Side-chain changes in a minibinder against a class II aldolase domain

A leucine flanked by prolines stands out in the loop-rich site addressed here on the target, a class II aldolase/adducin N-terminal domain-containing protein from Herpetosiphonaceae. The binder was a helical protein of 80 residues. All structures and effects on binding described below were computed, and none was measured in a laboratory.

Target sequence: MNFDQEQQYRHEMVQIGRWLYERGWTPSYSGNYSVLLDEQRILTTPTGYCKGLLQPADLIIVDRQGVPLDPQTPLPSSELLMHLAVYAERPDVHACVHAHPPCTIACSIAGIELTQPLLEDIILTLGKIPTVPYARTGTAALGEAIKPFIRDHDALVLDHHGSLTVASSLTKAFHRTEQVEQAATIISTALSMGRLQPLAAEHVADLLAVRRARGGNPKAEPLLPEA

Starting binder sequence: DEDEEAIKEIFRMLMSWLERLAQLKKELEEDDDDDDEDSEAKLFDIQAWIEHMAERLLKEAEENFDEEMLEELKEAIKKM

Modelled complex:
């Protein structure tokens, strides 16, 4: 990784922070995200910083254990431990975004799952968005709680807490955060109007066949609705 | 043996980071002008990192049956 490539990652991190903050998904000092620079180095957000105000120099390079390469840098977020668990479980993942999107969190508090086959776009891409049982932030328990889910899913609701999305690039992981919050907004709005009605099983099956043809992981699929 | 020496080097690097975290905690706790929301967030994260690193170092020392590593860790924890 040369200096120019590292600077490109730093500028992308700054831009993602601005988008997350402007959407209201990282209020105050909340949220954290990271990207692999290479097999040994991770670029991540500092604790105690507003993500909408980050500068390229504020971002921290850590090793695979979460230890800063330069001890004079700001302290990384302790939720980086969750990102480290992702990178250990998924070699294909190069970026993690953790945010506090309000409709997503509200759904988890209300017991509303985002797993039903309701949205064509979600069915075709993510498949489903499972909810991880509650685990306290800043503990090893959070990393353990996500492991069974992150093996097969790219977007998770963290019960009573937030979202975690992962991808091969930072911008793609951010767009998956957009999909999660959009799904939560649409589903909660539809539920306030009446009952949720999944697509008919034949239409869901057709969409899942398209997803599989595009290389989608079958283990991430929603259940077919039954009559 | 090369594997044993690599393990000891990793342990010492992690111990150094743990000691730095303990020092940062003390520095933030001694700051008199901190109704600062930055400081509270940093203290929470420092404590989380300390707990994680201490648990990891204890496990590493126990799995390698190294009493010297265990004593070094116990002494570092006492300073916290």
């Amino acid at each position: 990784m040369n200096f120019d490539q590292e600077q490109q990652y730093r500028h992308e991190m700054v831009q993602i922070g601005r988008w997350l903050y402007e959407r209201g998904w990282t209020p105050s000092y909340s949220g954290n995200y990271s990207v692999l620079l290479d097999e040994q180095r991770i670029l991540t957000t500092p604790t105690g910083y507003c993500k909408g105000l980050l500068q390229p120099a504020d971002l921290i390079i850590v090793d695979r254990q979460g230890v800063p390469l330069d001890p004079q840098t700001p302290l990384p977020s302790s939720e980086l431990l969750m990102h480290l668990a992702v990178y250990a479980e998924r070699p294909d993942v190069h970026a993690c975004v953790h945010a506090h999107p309000p409709c997503t969190i509200a759904c988890s508090i209300a017991g509303i799952e985002l797993t039903q086959p309701l949205l064509e776009d979600i069915i075709l891409t993510l498949g489903k968005i499972p909810t991880v049982p509650y685990a306290r932030t800043g503990t090893a328990a959070l990393g353990e709680a996500i492991k069974p889910f992150i093996r097969d899913h790219d977007a998770l609701v963290l019960d009573h807490h937030g979202s975690l999305t992962v991808a091969s690039s930072l911008t793609k992981a951010f767009h998956r955060t957009e999909q999660v919050e959009q799904a939560a907004t649409i589903i909660s709005t539809a539920l306030s109007m009446g009952r949720l009605q999944p697509l008919a099983a034949e239409h869901v099956a057709d969409l899942l066949a398209v997803r599989r043809a595009r290389g989608g992981n079958p283990k991430a699929e929603p259940l077919l609705p039954e009559a | 043996d090369e594997d044993e020496e690599a393990i000891k080097e990793i342990f010492r690097m992690l111990m150094s980071w743990l000691e730095r975290l303990a020092q940062l905690k003390k520095e933030l706790e001694e700051d008199d002008d901190d109704d600062d929301e930055d400081s509270e967030a940093k203290l929470f994260d420092i404590q989380a990192w300390i707990e994680h690193m201490a648990e990891r170092l204890l496990k590493e020392a126990e799995e390698n049956f190294d009493e010297e590593m265990l004593e070094e860790l116990k002494e570092a924890i006492k300073k916290m």

In the starting model, Trp17 on the binder's first helix lay against target Val67, Pro68 and that leucine, Leu75. The second helix supplied the other contacts, reaching target Tyr29, Thr47, Gln65, Ser78, Leu81 and Thr137, among others. Each trial changed the binder alone and was compared with the current lead, initially the starting design.

Trial 1 made the change Trp17Leu in the first helix, and predicted binding was much weaker. The tryptophan had covered target Val67, Pro68 and Leu75, whereas the leucine variant could not be placed reliably on the target. Leucine is also hydrophobic, but it probably lacked the breadth to span this patch.

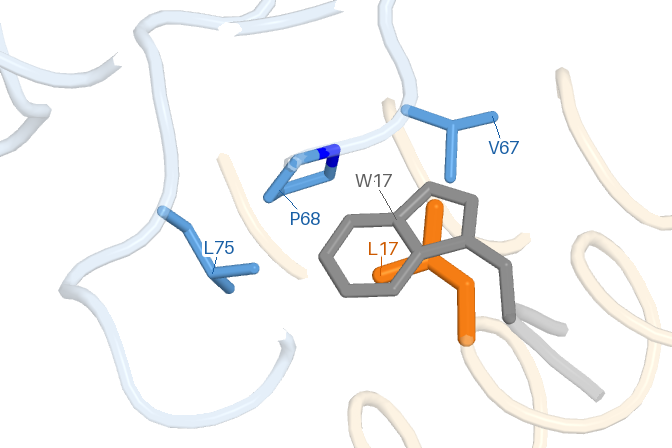
Trp17Leu is shown near target Val67, Pro68 and Leu75, with the old side chain gray, the new one orange and target residues blue. Each close-up shows one of several predicted models, with close polar atoms joined by dashes; the text goes by what most predictions agree on, which may be fewer bonds.

In trial 2, Ile46Val in the second helix left predicted binding essentially unchanged. The smaller valine still rested on target Leu75, which binder Leu24 now also reached. Isoleucine's extra carbon seemed dispensable, and the starting design remained the current lead.

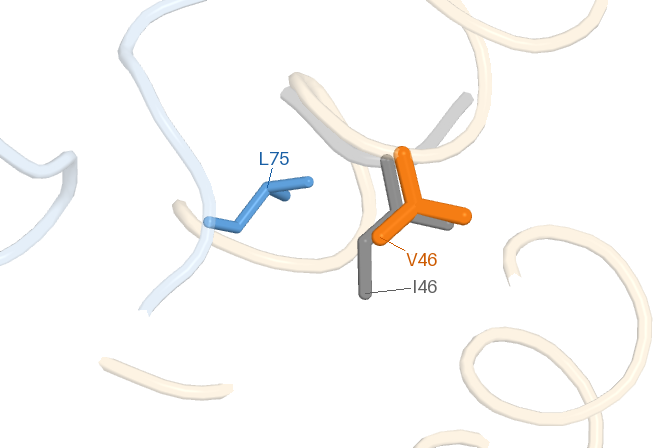
Ile46Val is shown beside target Leu75.

Trial 3 combined Trp17Tyr and Leu28Val in the first helix with Asp38Arg in the second, and the predicted effect was positive. Tyr17 kept an aromatic ring on target Val67 and Pro68 but lost Leu75, while position 28 had no lasting contact in either form. Like the aspartate, Arg38 lay against target Tyr29, but it also reached Gly48 and hydrogen-bonded to its backbone. Binder Arg20 gained contact with target Pro71. Arginine's reach may have helped, though no change was tested alone. All three were carried forward.

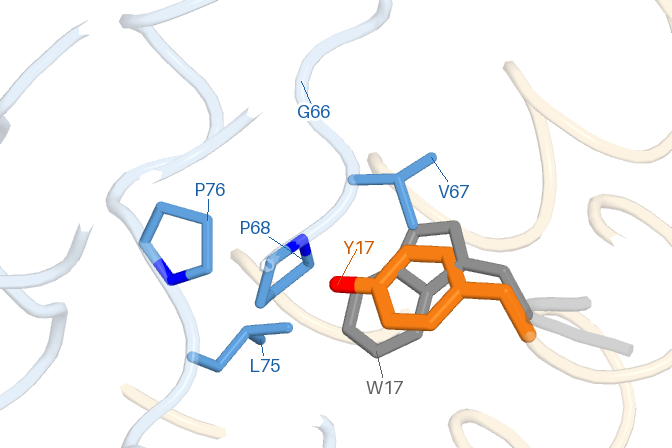
Trp17Tyr is shown with target Gly66, Val67, Pro68, Leu75 and Pro76.

Trial 4 introduced Arg38Tyr, Ile46Leu and Met53Leu, all in the second helix, and predicted binding fell sharply. Tyr38 still met target Tyr29 and Gly48 but lacked the backbone hydrogen bond. Leu46 stayed on target Leu75, and position 53 remained marginal. Binder Tyr17 shifted from target Val67 and Pro68 to Leu75, and binder Arg20 left Pro71. Despite new contacts from binder Met13 and Asp45, the first helix may have been seated less well.

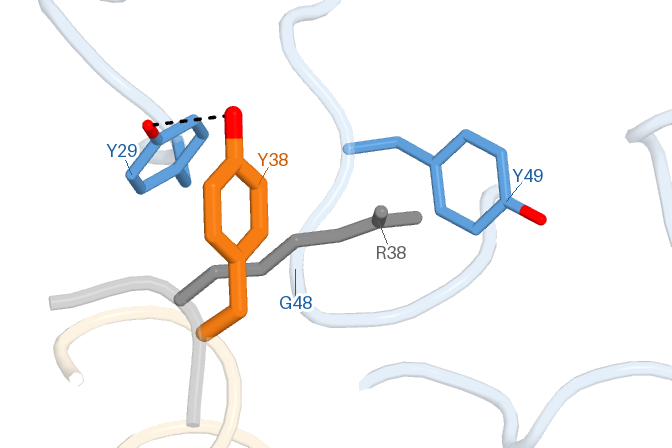
Arg38Tyr is shown with target Tyr29, Gly48 and Tyr49.

Trial 5 joined Arg20Met in the first helix to Glu37His, Phe44Asn and Arg56Thr in the second, a set predicted to diminish binding. Met20 lost the arginine's hydrogen bond to the backbone of target Pro71, Asn44 lost the ring's contact with Thr137, and Thr56 no longer bonded to Gln65. His37 kept a hydrogen bond to target Ser28 but left Tyr29. The losses were too widely spread to single out a cause.

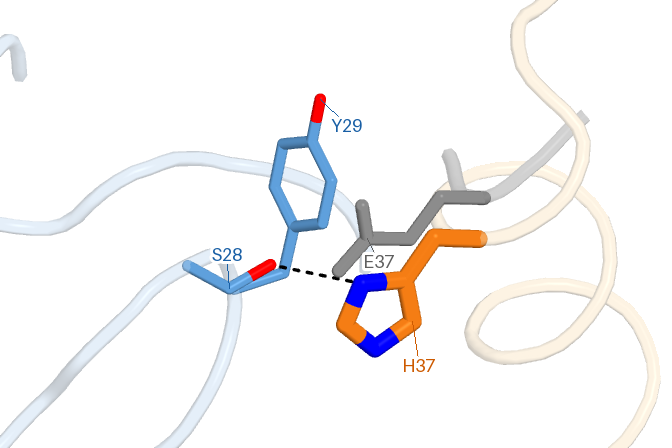
Glu37His is shown beside target Ser28 and Tyr29.

With Tyr17Phe and Leu24Met in the first helix and Asp45Gln and Ile46Trp in the second, trial 6 had a strongly negative predicted effect. No dependable complex emerged. In the current lead, binder Asp45 hydrogen-bonded to target Thr47 and Ser78, whose hydroxyls suit a short carboxylate, and binder Ile46 sat on Leu75. A longer, neutral glutamine or a bulky tryptophan could have upset that fit, although the other changes could not be excluded.

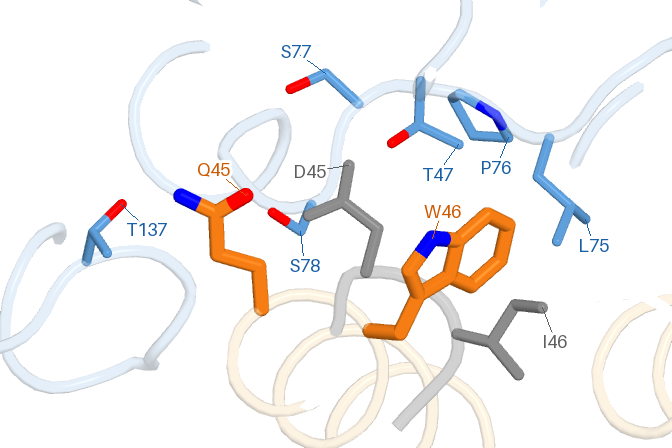
Asp45Gln and Ile46Trp are shown with target Thr47, Leu75, Pro76, Ser77, Ser78 and Thr137.

Trial 7 tested Glu37Ala alone in the second helix, and predicted binding stayed about the same. Alanine gave up the hydrogen bond to target Ser28 and only grazed Tyr29. That bond apparently added little, perhaps because water could satisfy the same groups. The current lead kept its glutamate.

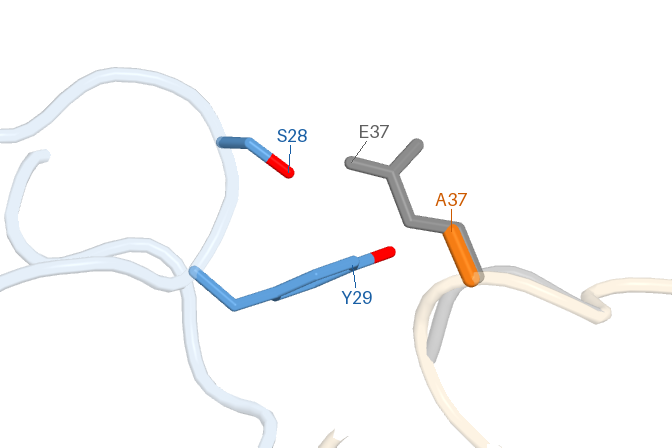
Glu37Ala is shown beside target Ser28 and Tyr29.

In trial 8, the second-helix changes Arg38Tyr, Trp49Thr and Arg56Ser greatly reduced predicted binding. The variant's position on the target was uncertain. Binder Trp49 had lain against target Gly66, Leu75 through Ser78, Leu80 and Leu81, and had hydrogen-bonded to the Pro76 backbone. A small, polar threonine probably filled this space poorly, but the arginines that bonded to target Gly48 and Gln65 were removed at the same time.

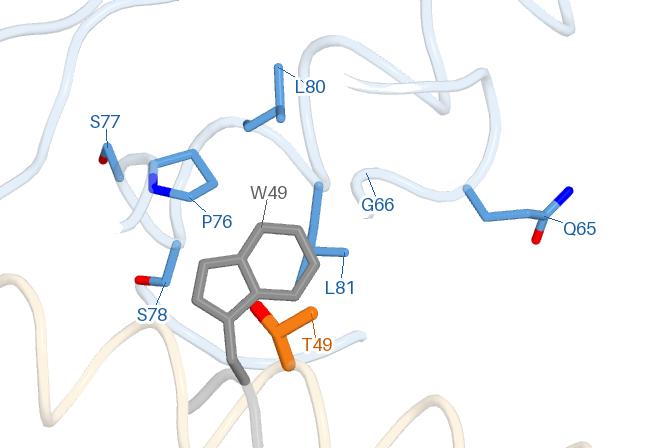
Trp49Thr is shown on the earlier design's pose, with target Gln65, Gly66, Pro76, Ser77, Ser78, Leu80 and Leu81.

Trial 9 made the single change Ala41Thr in the second helix, and predicted binding was stronger. The alanine's backbone had hydrogen-bonded to target Thr47, whereas threonine only brushed Tyr29, Thr47 and Gly48. These contacts did not explain the gain. The variant became the current lead.

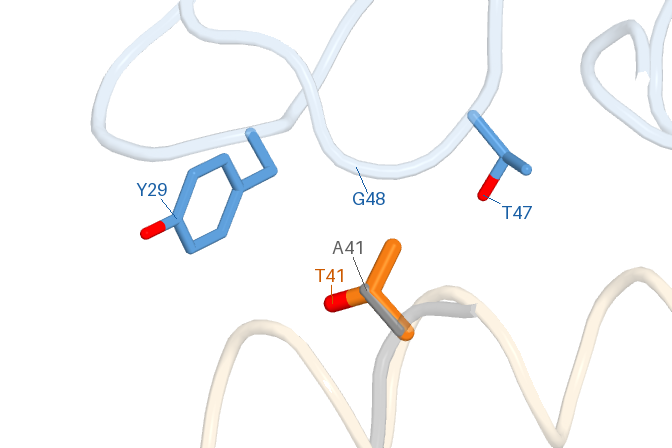
Ala41Thr is shown with target Tyr29, Thr47 and Gly48.

Trial 10 brought together Leu21Asn and Leu24Ala in the first helix and Arg38Ile and Asp45Ser in the second, and predicted binding was far weaker. The model found no convincing placement. Both leucines had lain against target Leu75, so the changes stripped hydrophobic cover from it. Isoleucine also could not supply arginine's bond to target Gly48, and serine was unlikely to bridge Thr47 and Ser78 as aspartate had. Any of these might have contributed.

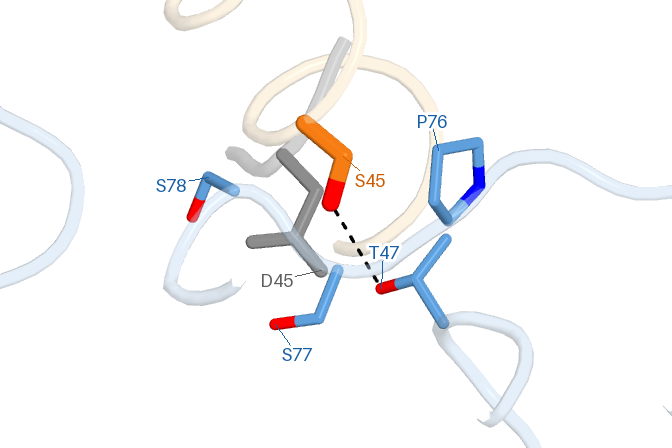
Asp45Ser is shown with target Thr47, Pro76, Ser77 and Ser78.

For trial 11, Asp35Trp in the loop before the second helix accompanied Arg38Phe and His52Ile within that helix, and the predicted effect was strongly negative. Trp35 lost the aspartate's hydrogen bond to target Tyr29. Phe38 lay on target Ser28 and Tyr29 but left Gly48, while Ile52 preserved contact with Leu81. Binder Glu37, Lys42 and Arg56 also lost interactions. Hydrophobic rings seemed poor substitutes for the polar groups around target Tyr29.

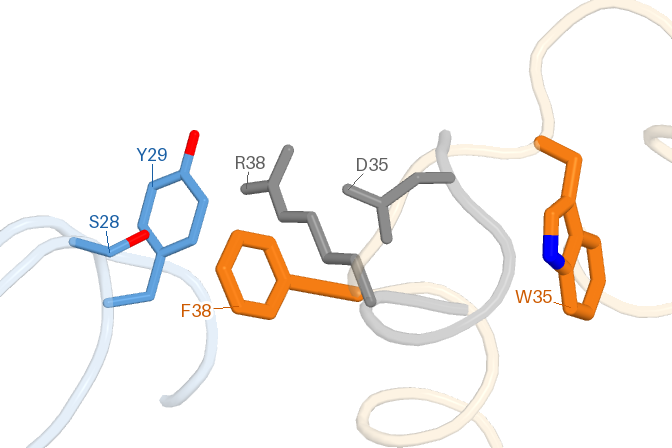
Arg38Phe and Asp35Trp are shown near target Ser28 and Tyr29, with the old binder laid onto the new pose.

Trial 12 comprised Leu21Gln in the first helix and Arg38Asn and Ile46Val in the second, which were predicted to diminish binding greatly. Gln21 left target Leu75, and the short Asn38 touched Tyr29 and Gly48 without the backbone bond. Binder Tyr17 lost target Val67 and Pro68, and binder Asp35 lost its bond to Tyr29, although binder Arg20 and Asp45 gained interactions. Val46 stayed on Leu75 and had been neutral alone, making the other changes likelier causes.

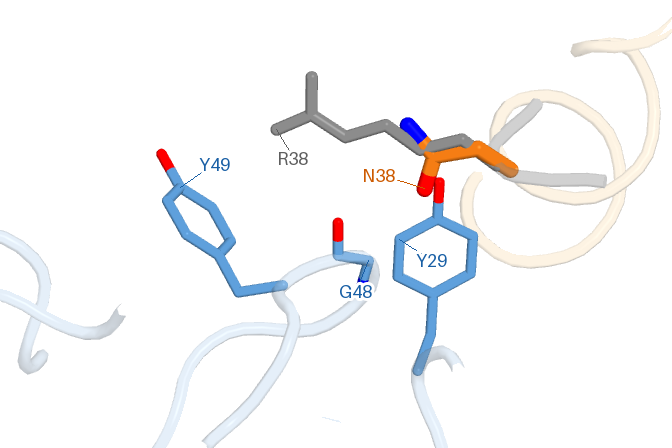
Arg38Asn is shown with target Tyr29, Gly48 and Tyr49.

In trial 13, Tyr17Phe in the first helix, with Glu37Pro and Ala48Ser in the second, reduced predicted binding. Phe17 retained the ring contacts that tyrosine now made with target Val67, Pro68 and Leu75, and Ser48 added a hydrogen bond to the Gly138 backbone. Pro37 stayed on target Tyr29 but lost the Ser28 bond, which had been dispensable in trial 7. Binder Asp35, Arg38 and Lys42 also lost interactions with target Tyr29 or Gly48, suggesting that the rigid proline disturbed its neighbors.

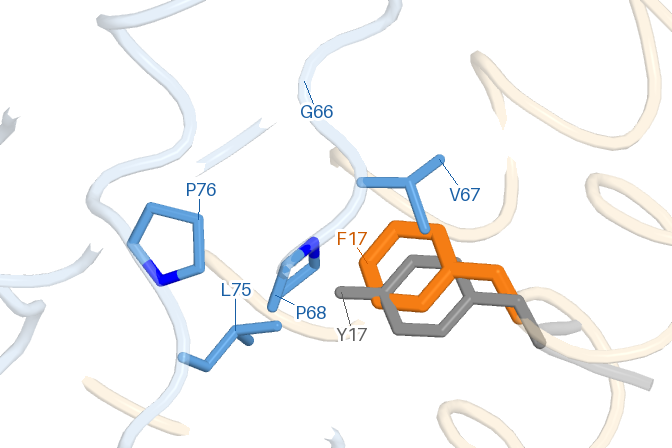
Tyr17Phe is shown with target Gly66, Val67, Pro68, Leu75 and Pro76.

Trial 14 applied Met13Lys in the first helix and Trp49Leu and Met53Tyr in the second, and predicted binding improved. Lys13 formed a salt bridge with target Asp63, where methionine had made no lasting contact. Tyr53 replaced a glancing contact with a hydrogen bond to the target Gln65 backbone. Leu49 kept only target Ser78 and Leu81 from the tryptophan's broad footprint, and binder Asp45 gained a bond to the Ser78 backbone. The new polar interactions may have outweighed the lost packing. All three changes entered the current lead.

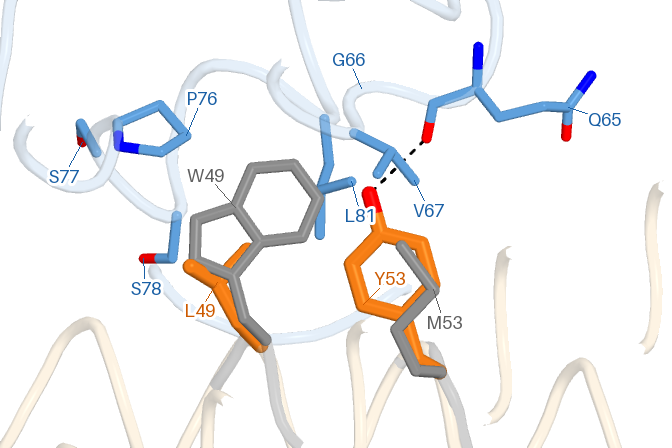
Trp49Leu and Met53Tyr are shown with target Gln65, Gly66, Val67, Pro76, Ser77, Ser78 and Leu81.

Trial 15 combined Leu24Ala in the first helix with His52Phe and Tyr53His in the second, and predicted binding was effectively unchanged. Ala24 scarcely reached target Leu75, and His53 lost the bond to Gln65. Phe52, however, added target Ala140 to its Leu81 contact. Binder Arg20 gained Leu75 and a bond to the target Asp70 backbone, and binder Leu49 reached Pro76. Gains and losses may have canceled, and the current lead was retained.

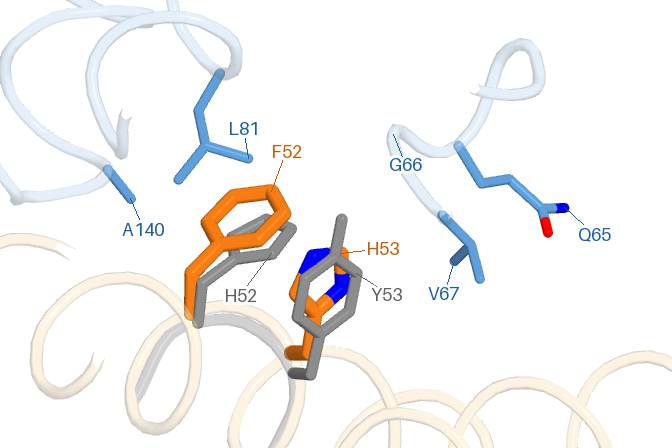
Tyr53His and His52Phe are shown with target Gln65, Gly66, Val67, Leu81 and Ala140.

In trial 16, Ile10Asp, Met15Gln and Leu24Ala in the first helix, together with Lys42Gln in the second, were predicted to boost binding. Asp10 hydrogen-bonded to target Gln65 from a previously unengaged position, and Gln42 added Thr47 to the lysine's Gly48 contact. Position 15 stayed clear of the target. Ala24 again withdrew from Leu75, and binder Arg20 and Leu49 made the same gains as in trial 15, hinting that the shared alanine made room for a local adjustment. All four changes were kept, with their separate effects unresolved.

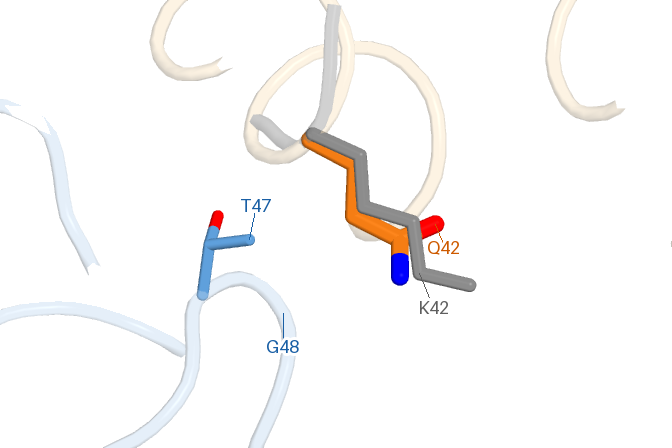
Lys42Gln is shown beside target Thr47 and Gly48.

Trial 17 spanned the first, second and third helices with Lys8Arg, Ala48Gly, Arg56Glu and Ala76Val, and the predicted effect was neutral. Binder positions 8 and 76 had no persistent target contact before or after. Glycine at 48 loosened contact with target Gly138, which binder Phe44 also left, and Glu56 lost the bond to Gln65. Binder Tyr53 gained a bond to the target Gly66 backbone. The lost contacts appeared minor or compensated, and the changes were not adopted.

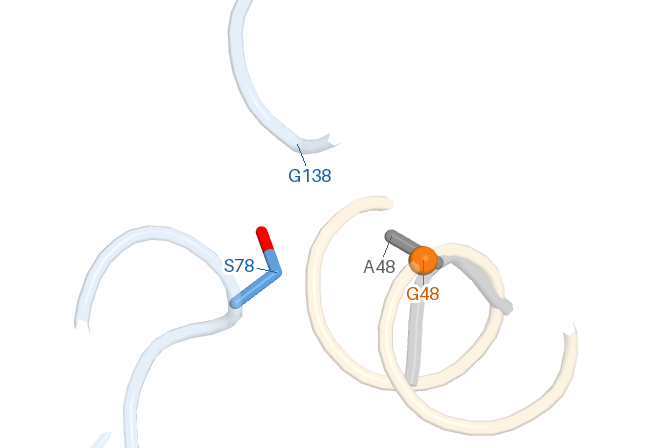
Binder Ala48Gly is shown beside target Ser78 and Gly138.

Trial 18 tested Leu21Phe in the first helix with Arg38Val and Arg56Tyr in the second, and predicted binding was weaker. Phe21 stayed on target Leu75, but Val38 kept only Tyr29, losing Gly48, and Tyr56 no longer bonded to Gln65. Binder Arg20, Thr41 and Gln42 also lost interactions, while binder Leu14 and Tyr17 gained some. Since removing Arg56 had been tolerated in trial 17, losing Arg38 was a plausible cause, though Phe21 could also have contributed.

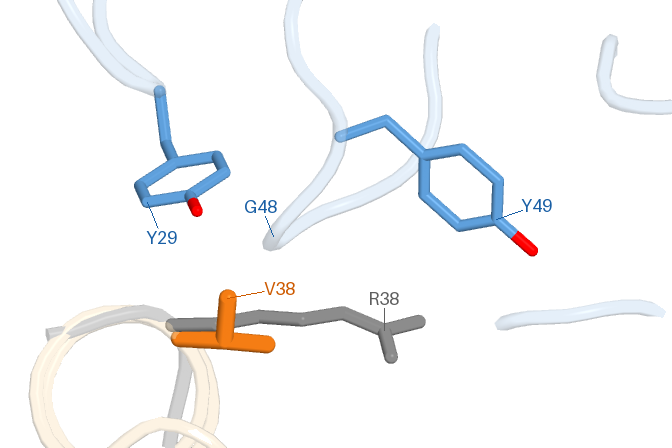
Arg38Val is shown with target Tyr29, Gly48 and Tyr49.

The best design overall came from trial 16 and accumulated the changes of trials 3, 9, 14 and 16. Its predicted binding was far stronger than that of the starting design, and its interface was modelled with confidence.

Final binder sequence: DEDEEAIKEDFRKLQSYLERLAQAKKEVEEDDDDDDERSETQLFDIQALIEHYAERLLKEAEENFDEEMLEELKEAIKKM

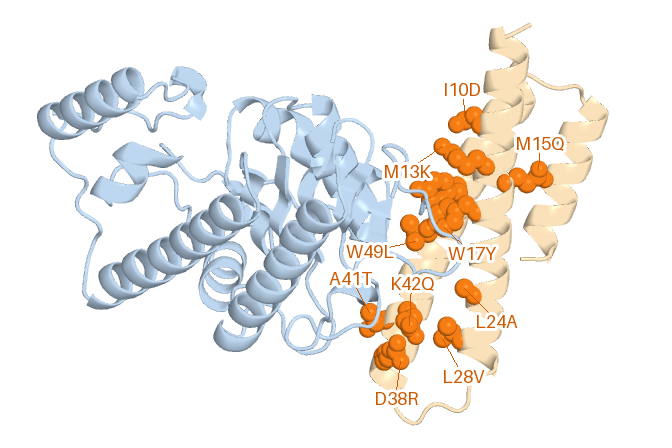
The whole final complex is shown with the target pale blue, the binder pale orange and side chains that differ from the start as orange spheres.

Taken together, the predictions favored hydrophobic cover over target Val67, Pro68 and Leu75, from an aromatic ring at binder position 17 and aliphatic side chains at 21 and 46. Binder position 49 accepted tryptophan or leucine against target Ser78 and Leu81. They also favored polar groups able to reach the surrounding loops: binder Arg38 at the target Gly48 backbone, Asp45 between Thr47 and Ser78, and Arg20 along the backbone of Asp70, Pro71 and Thr73. Every variant that replaced Arg38 or Asp45 had weaker predicted binding, although each carried other changes. Threonine was preferred to alanine at binder position 41, while Lys13 facing target Asp63, and Asp10 and Tyr53 facing Gln65, were favored as parts of combinations. Binder positions 24, 37 and 56 were more forgiving.

The clearest change to avoid was leucine at binder position 17. With less certainty, the predictions also disfavored polar residues at 21, a small polar residue at 49, tryptophan at 35 or 46, proline at 37, and side chains at 38 that could not reach and hydrogen-bond to the target backbone.